Q: The target is a BLUF domain-containing protein from Motilimonas.

Target sequence: MNLYRIVYASTLSESFNSQDIEHILASSRRNNKKQDVSGMLLFSHRYFLQCLEGSRDNINQTYQRILSDERHCRVTIVSYENVTQREFCAWSMGYVPESHLTRELLFKFSASATFDPYTLSNVSALALLKSLHGTVI

Starting minibinder: NEEEEDEDETEEEREKRRAIKEILMEIWAFIKQTYERLEEAGGGVSEEEEELHEWVIAIYDKMFIALMRKDFDKAFRLHEELIERLAAQ

The two are predicted to dock like this:
């Protein structure tokens, strides 16, 4: 069976609040576990950067729900690719809080020390997410 | 969340969780408002203002993690630390 990985960026809606974070984590973990989807959510007070791994069908179904979610906008695919192995298999949805995105870490993977996932290449976005394995909640 | 972790909470624990969630919503709003103010300043903010903003975000994250781990006492202590630091401004 073929594995796929999608990486996408999005912008939090104006009305986004702390309870939305809790609801997103709870629902993502529940749904992803049912569908054998693994992944990571990197979160700031402006942007998401999220990675999902699973079957083609399950990734596409999950992405359709992501597109219809009013809690964010400007959903943009950074990469979508067939892969040989999962990189984030330990989590139904790993969570990395904003404070773990140090300026030094961001400078290593982007042209600036600020978190703007729309400016990351697919290679840099994946490398950033992989570097955060040890900090996942 | 993992569903089974909610089923055995006492009423006192549920009240603490509710209180912490409300506090987190207030801190979130404060962070958002501060971020917007700093952006409108056009980059003319002091290192001290930036450091305080980053510190508040770190406190928020620690409180959120404490809530997820059901460590309500730690979450309340972090909130007290936040209030004390902001009052000293």
């Amino acid at each position: 069976m073929n594995l796929y990985r999608i990486v996408y960026a999005s912008t939090l809606s104006e009305s986004f609040n702390s309870q939305d974070i809790e609801h997103i984590l709870a629902s993502s973990r529940r749904n992803n576990k049912k569908q054998d989807v693994s992944g990571m959510l990197l979160f700031s007070h402006r942007y998401f950067l999220q990675c999902l791994e699973g079957s083609r069908d399950n990734i596409n179904q999950t992405y359709q729900r992501i597109l219809s979610d009013e809690r964010h906008c400007r959903v943009t695919i950074v990469s979508y690719e067939n892969v040989t192995q999962r990189e984030f298999c330990a989590w139904s949805m790993g969570y990395v809080p904003e404070s773990h995105l140090t300026r030094e870490l961001l400078f290593k993977f982007s042209a600036s020390a600020t978190f703007d996932p729309y400016t990351l290449s697919n290679v840099s976005a994946l490398a950033l997410l992989k570097s955060l394995h040890g900090t996942v909640i | 969340n993992e569903e089974e972790e909610d089923e055995d909470e006492t009423e006192e624990e549920r009240e603490k969780r509710r209180a912490i969630k409300e506090i987190l919503m207030e801190i979130w709003a404060f962070i958002k408002q501060t971020y917007e103010r700093l952006e409108e300043a056009g980059g003319g903010v002091s290192e001290e203002e930036e450091e305080l903003h980053e510190w508040v975000i770190a406190i928020y994250d620690k409180m959120f993690i404490a809530l997820m781990r059901k460590d309500f006492d730690k979450a309340f202590r972090l909130h007290e630390e936040l209030i004390e630091r902001l009052a000293a401004q």

A: Every structure and outcome here comes from prediction, not from laboratory measurement.

Q: What happens on changing the binder's tyrosine 60 to arginine and aspartate 61 to asparagine?

A: Predicted affinity is far lower, and no reliable binding arrangement emerges. Tyr60 lay against target Ser18, while Asp61 hydrogen-bonded to the side chain and backbone of target Ser99. Burying a charge at 60 or weakening those bonds could each be costly.

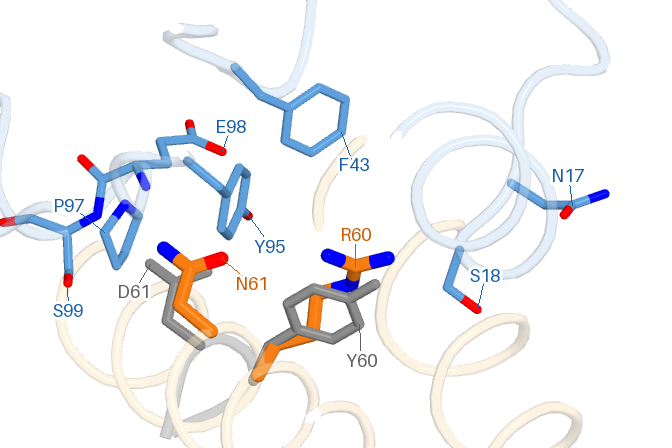
Tyrosine 60 to arginine and aspartate 61 to asparagine near target Ser18 and Ser99, with old side chains gray, new ones orange and target residues blue. These views use one predicted model apiece and draw its polar contacts as dashes; the discussion ignores those that don't recur across predictions.

Q: What about lysine 21 to alanine, lysine 32 to tyrosine, glutamate 39 to methionine and methionine 68 to phenylalanine?

A: This is a large predicted loss, again without a dependable complex. Lys32 had bonded to the backbone of target Glu14, and the others made little or no contact. No single cause stands out.

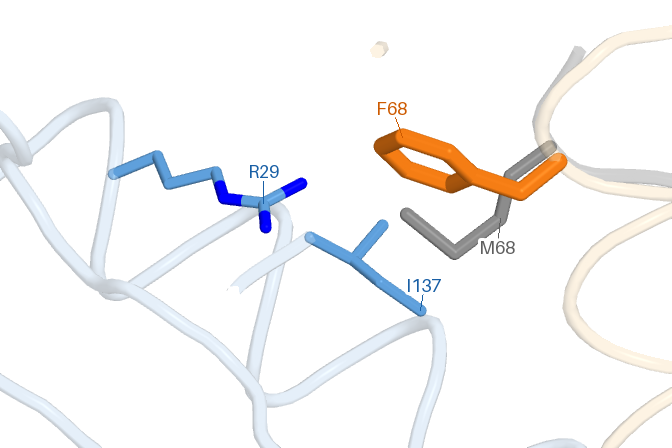
Methionine 68 to phenylalanine near target Arg29 and Ile137.

Q: And glutamate 3 to tyrosine, isoleucine 57 to arginine, aspartate 61 to glutamine and phenylalanine 64 to methionine?

A: The variant ranks far worse, with its placement uncertain. It alters Asp61, Ile57 beside target Glu98, and Phe64, whose ring rested on target Ile21, Glu22, Leu25 and Tyr95. Disturbing so much of the second helix's binding face probably explains it.

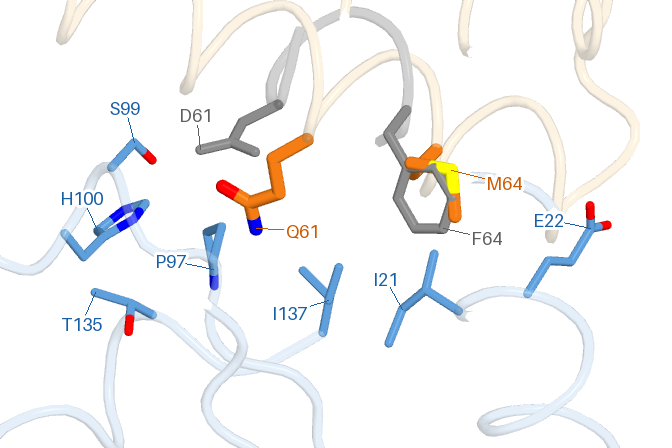
Aspartate 61 to glutamine and phenylalanine 64 to methionine near target Ile21, Glu22 and Ser99.

Q: How do glutamate 4 to aspartate, tyrosine 35 to histidine and tyrosine 60 to phenylalanine fare?

A: They give a predicted gain and form the new parent sequence. Phe60 still meets target Ser18, His35 loses tyrosine's hydrogen bond to target Arg46, and Asp4 makes no lasting contact. Shedding a hydroxyl at 60 might ease burial, but the contacts show no clear reason.

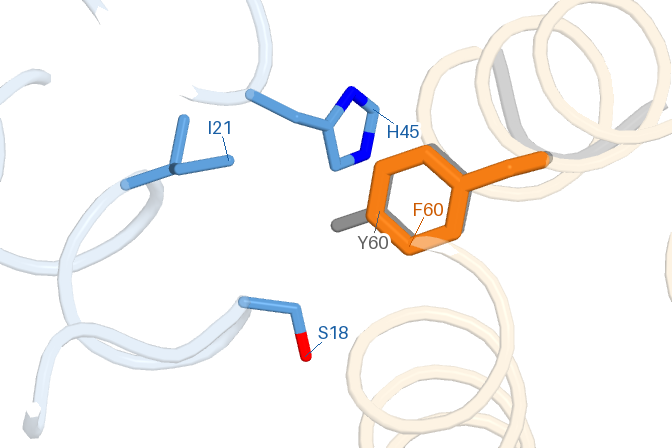
Tyrosine 60 to phenylalanine near target Ser18, Ile21 and His45.

Q: What about methionine 25 to lysine and lysine 62 to glutamine?

A: Predicted affinity is essentially unchanged, so the parent sequence stays. Lys25 lies against target Gln19 as methionine did, and keeps a backbone hydrogen bond to target Ser18. Position 62 stays clear of the interface.

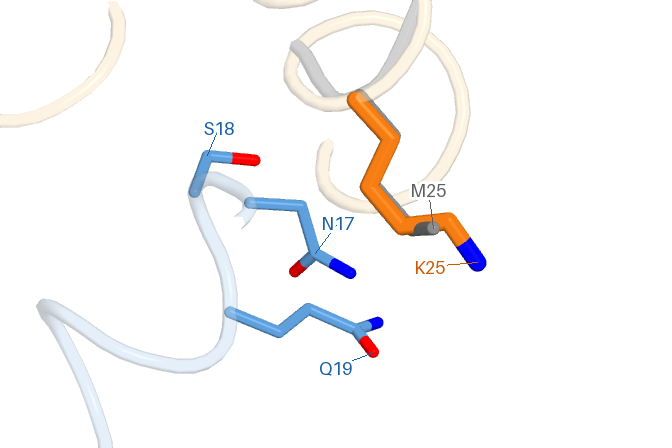
Methionine 25 to lysine near target Asn17, Ser18 and Gln19.

Q: And isoleucine 57 to valine with phenylalanine 60 to aspartate?

A: The pair is expected to hurt badly. The shorter Val57 keeps target Glu98 but loses target His45. Asp60 hydrogen-bonds to that histidine, which seems a poor exchange for a ring covering target Ser18.

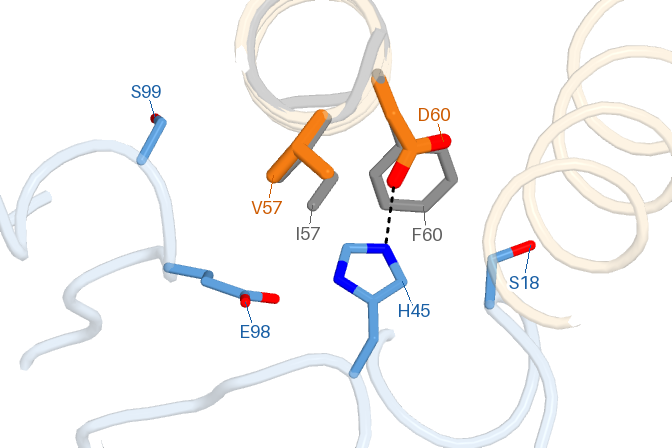
Isoleucine 57 to valine and phenylalanine 60 to aspartate near target Ser18, His45 and Glu98.

Q: What follows from lysine 21 to arginine and tryptophan 28 to phenylalanine?

A: This variant ranks better and becomes the parent sequence. Arg21 keeps the salt bridge to target Glu22 and now also lies against it. Phe28 retains target Phe16, Asn17, Phe43 and His45 and reaches Ser18, while giving up Leu12, Ile21 and a hydrogen bond to Phe16's backbone. Either replacement could be responsible.

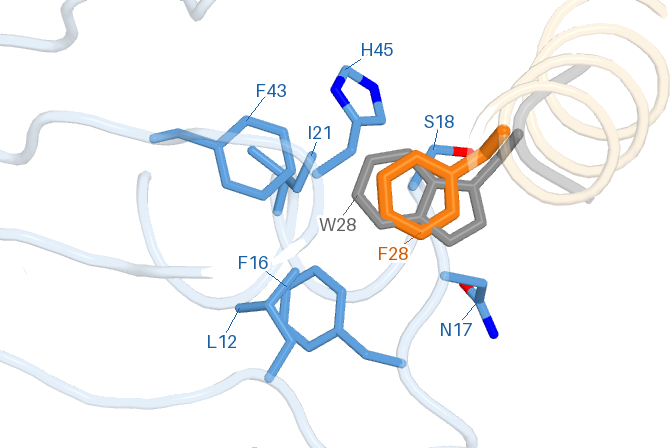
Tryptophan 28 to phenylalanine among target Phe16, Asn17, Phe43 and His45.

Q: How about glutamate 2 to glutamine, phenylalanine 28 to tyrosine, glutamate 39 to leucine and phenylalanine 60 to leucine?

A: The predicted loss is large. The binder shifts, with Tyr28 bonding to the backbone of target Ser44 and Leu60 leaving target Ser18 and His45 for Tyr95. Salt bridges from Glu39 to target Arg46 and from Arg21 to target Glu22 disappear. The original rings may have held the helices in register.

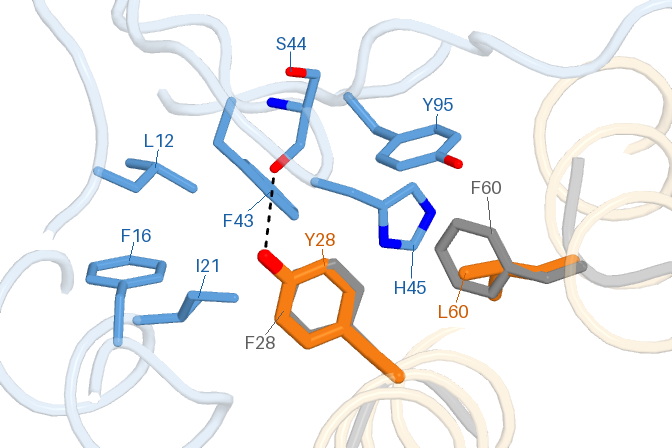
Phenylalanine 28 to tyrosine and phenylalanine 60 to leucine near target Phe43, Ser44 and Tyr95, with the old binder overlaid on the new pose.

Q: And glutamate 3 to serine, phenylalanine 28 to arginine, glutamate 54 to glutamine and methionine 68 to isoleucine?

A: Predicted affinity is much lower. Arg28 bonds to the backbone of target Phe16 and His45 but abandons most of the ring's snug contacts, suggesting this hollow prefers an aromatic group. Gln54 also loses a salt bridge to target Arg103, and Ile68 loses target Tyr95.

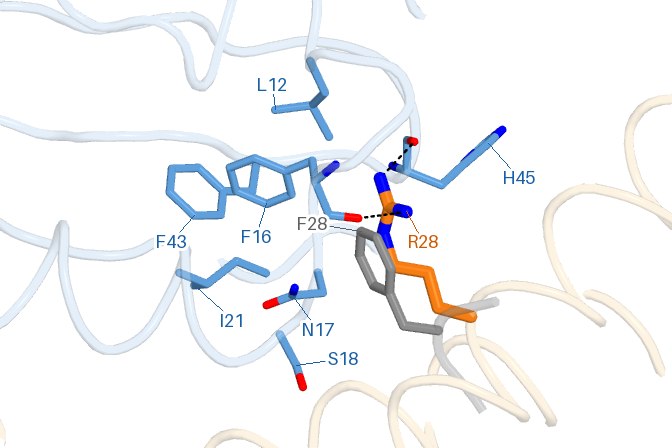
Phenylalanine 28 to arginine near target Phe16, Phe43 and His45.

Q: What about phenylalanine 60 to methionine and phenylalanine 64 to isoleucine?

A: These rank far worse. Met60 only grazes target Ser18 and Phe43, and Ile64 only brushes target Ser18, Ile21 and Tyr95. Both remain hydrophobic, so the size and flat shape of the rings probably matter.

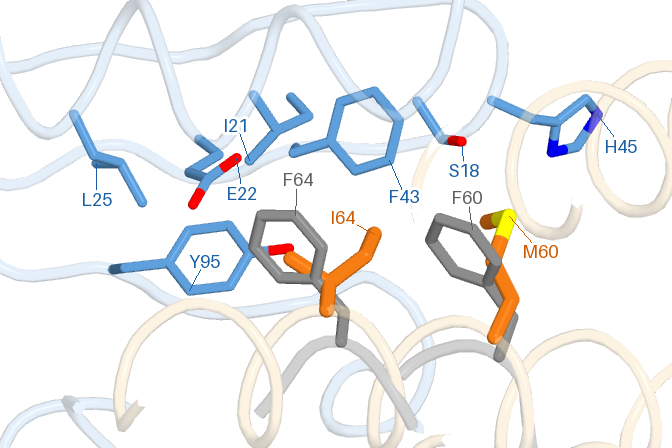
Phenylalanine 60 to methionine and phenylalanine 64 to isoleucine near target Ser18, Ile21 and Tyr95.

Q: Then asparagine 1 to glutamine, arginine 21 to histidine, glutamate 50 to arginine and methionine 68 to glutamine?

A: They are expected to hurt. His21 offers target Glu22 a hydrogen bond in place of a salt bridge, and Gln68 leaves target Tyr95 for Glu22. Arg50 puts positive charge beside target Arg103, where glutamate was attracted. Poorer charge matching is a plausible cause.

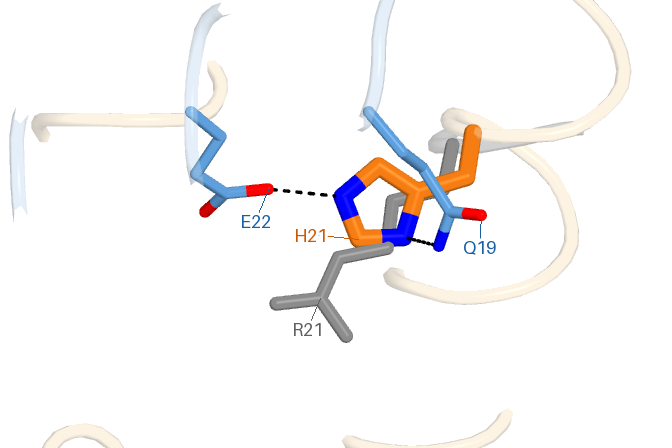
Arginine 21 to histidine near target Gln19 and Glu22.

Q: And asparagine 1 to glutamine, phenylalanine 28 to tryptophan and glutamate 50 to isoleucine?

A: The ranking holds about level, and nothing is carried forward. Trp28 recovers target Leu12, Ile21 and the bond to Phe16's backbone. Ile50 cannot form a salt bridge with target Arg103, but binder Glu47 does, perhaps compensating.

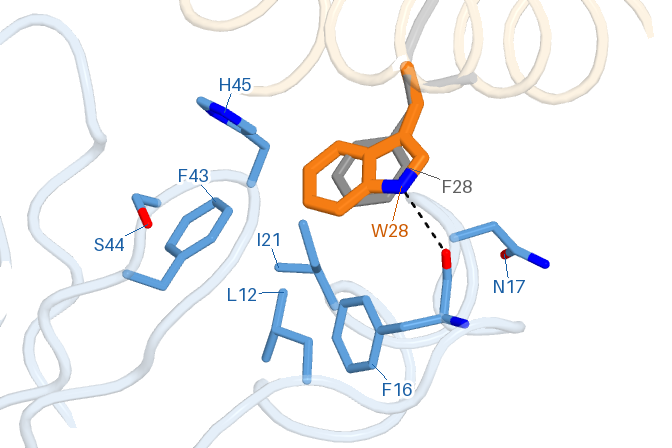
Phenylalanine 28 to tryptophan among target Leu12, Phe16, Ile21 and Phe43.

Q: What about glutamate 3 to arginine, histidine 35 to phenylalanine, isoleucine 57 to alanine and alanine 58 to lysine?

A: A predicted loss follows. Ala57 no longer reaches target Glu98, Phe35 drops a faint contact with target Arg46, and binder Met68 leaves target Tyr95. Lys58 settles against target Ser99, apparently without making up the difference.

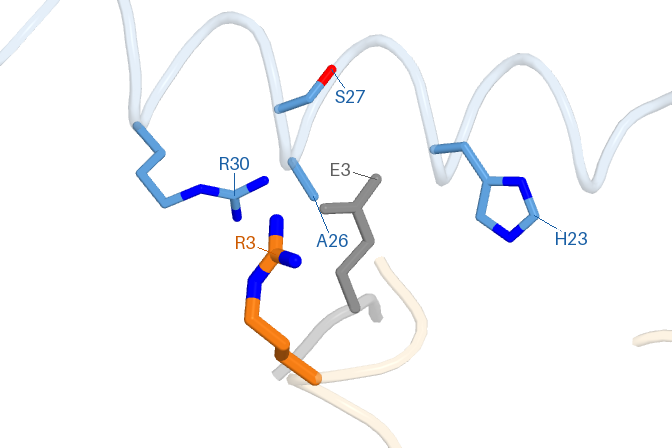
Glutamate 3 to arginine, shown with target His23, Ala26, Ser27 and Arg30.

Q: How do phenylalanine 28 to tryptophan, lysine 32 to arginine and glutamate 50 to leucine compare?

A: Predicted affinity is about the same, so the parent sequence stands. Arg32 bonds to the backbone of target Ser13, Phe16 and His45, where lysine used Glu14 and Phe16, and Leu50 loses target Arg103. With tryptophan tolerated again, the earlier gain may owe more to Arg21 than to Phe28.

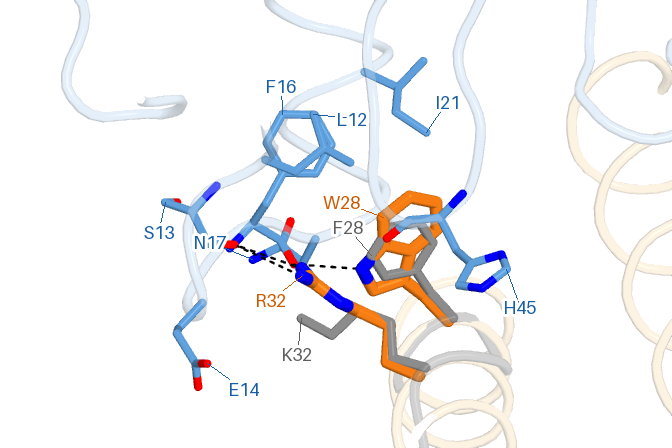
Phenylalanine 28 to tryptophan and lysine 32 to arginine near target Ser13, Glu14, Phe16 and His45.

Q: And glutamate 13 to glutamine, methionine 25 to lysine, isoleucine 27 to valine and histidine 53 to phenylalanine?

A: This set is expected to help and becomes the parent sequence. Phe53 makes a new contact with target His45 as Phe60 lets go of it. Lys25 hydrogen-bonds to target Gln19, and binder His35 engages target His45 and Arg46. Gln13 and Val27 have no lasting target contact. Lys25 came in an unchanged variant earlier, so Phe53 is a plausible but unproven contributor.

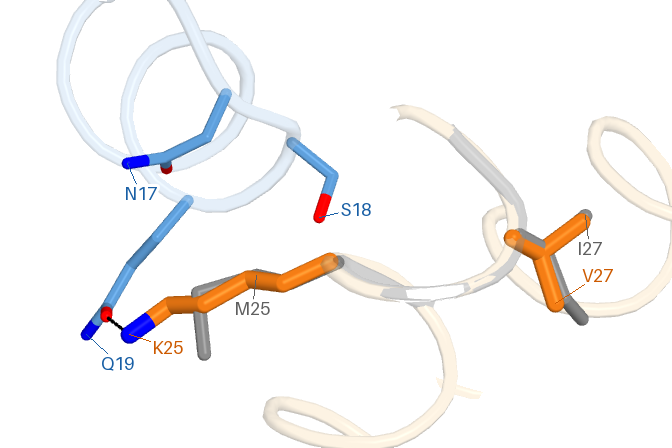
Methionine 25 to lysine and isoleucine 27 to valine, with target Asn17, Ser18 and Gln19.

Q: What about glutamate 3 to isoleucine, isoleucine 57 to leucine and aspartate 61 to glutamate?

A: The variant ranks worse. Leu57 still meets target Glu98, and Glu61 keeps aspartate's hydrogen bonds, but its longer side chain brings negative charge close to Glu98. That repulsion may contribute, as may binder His35 losing target Arg46.

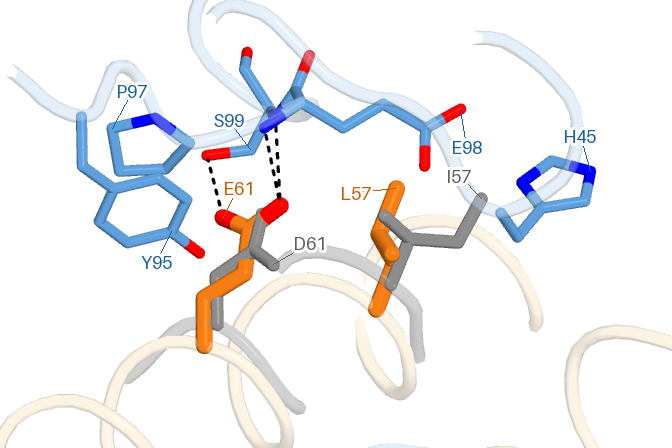
Isoleucine 57 to leucine and aspartate 61 to glutamate near target Pro97, Glu98 and Ser99.

Q: And arginine 21 to asparagine with glutamate 54 to tyrosine?

A: Predicted affinity is lower. The short, neutral Asn21 hardly reaches target Glu22, and Tyr54 loses target Arg103. Each replacement removes a salt bridge, which likely accounts for the decline.

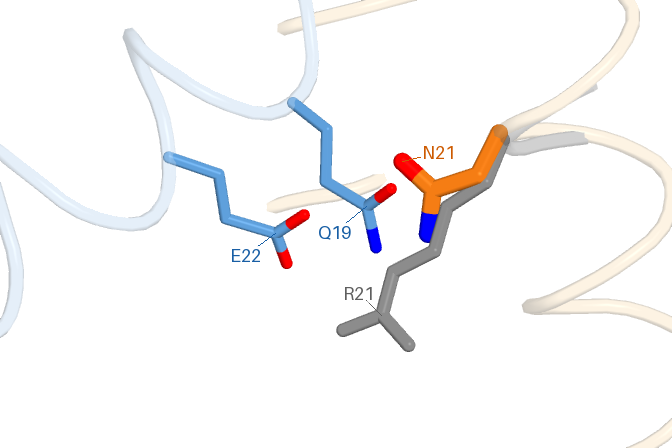
Arginine 21 to asparagine near target Gln19 and Glu22.

Q: Which design comes out best overall?

A: It is the parent sequence carrying Asp4, Gln13, Arg21, Lys25, Val27, Phe28, His35, Phe53 and Phe60. It ranks far better than the start, with a confidently predicted interface.

Best design: NEEDEDEDETEEQREKRRAIREILKEVFAFIKQTHERLEEAGGGVSEEEEELFEWVIAIFDKMFIALMRKDFDKAFRLHEELIERLAAQ

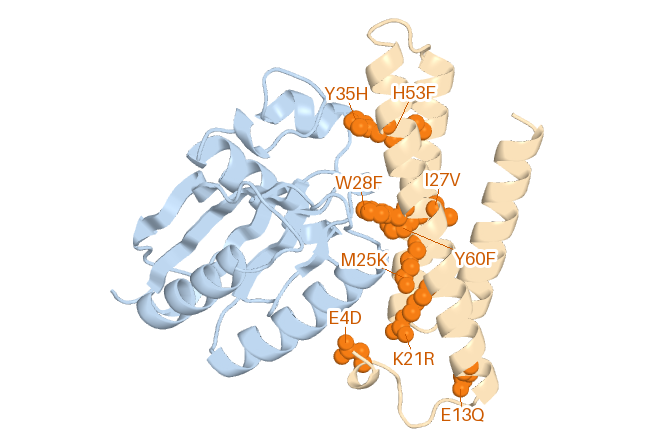
The whole final complex, with the target pale blue, the binder pale orange and side chains that differ from the start as orange spheres.

Q: What does this target want from a binder?

A: The predictions favor an aromatic core: phenylalanine or tryptophan at binder position 28 against target Phe16, Phe43 and His45, Phe60 over target Ser18, and Phe64 on target Ile21 and Tyr95. Around it, Phe53 meets target His45, Ile57 meets target Glu98, Met68 meets target Tyr95, and the short Asp61 bonds to the target backbone at Glu98 and Ser99.

At the rim, they favor lysine or arginine at 32 for backbone hydrogen bonds, and complementary charges: Arg21 opposite target Glu22, Glu39 opposite target Arg46, and Glu54 opposite target Arg103. Binder Glu50 appears replaceable by a hydrophobic residue.

They disfavor charged or aliphatic substitutes for the core rings, shrinking Ile57, changing Asp61, and placing like charges beside target Glu98 or Arg103. Since the replacements come in groups, each of these preferences remains an inference.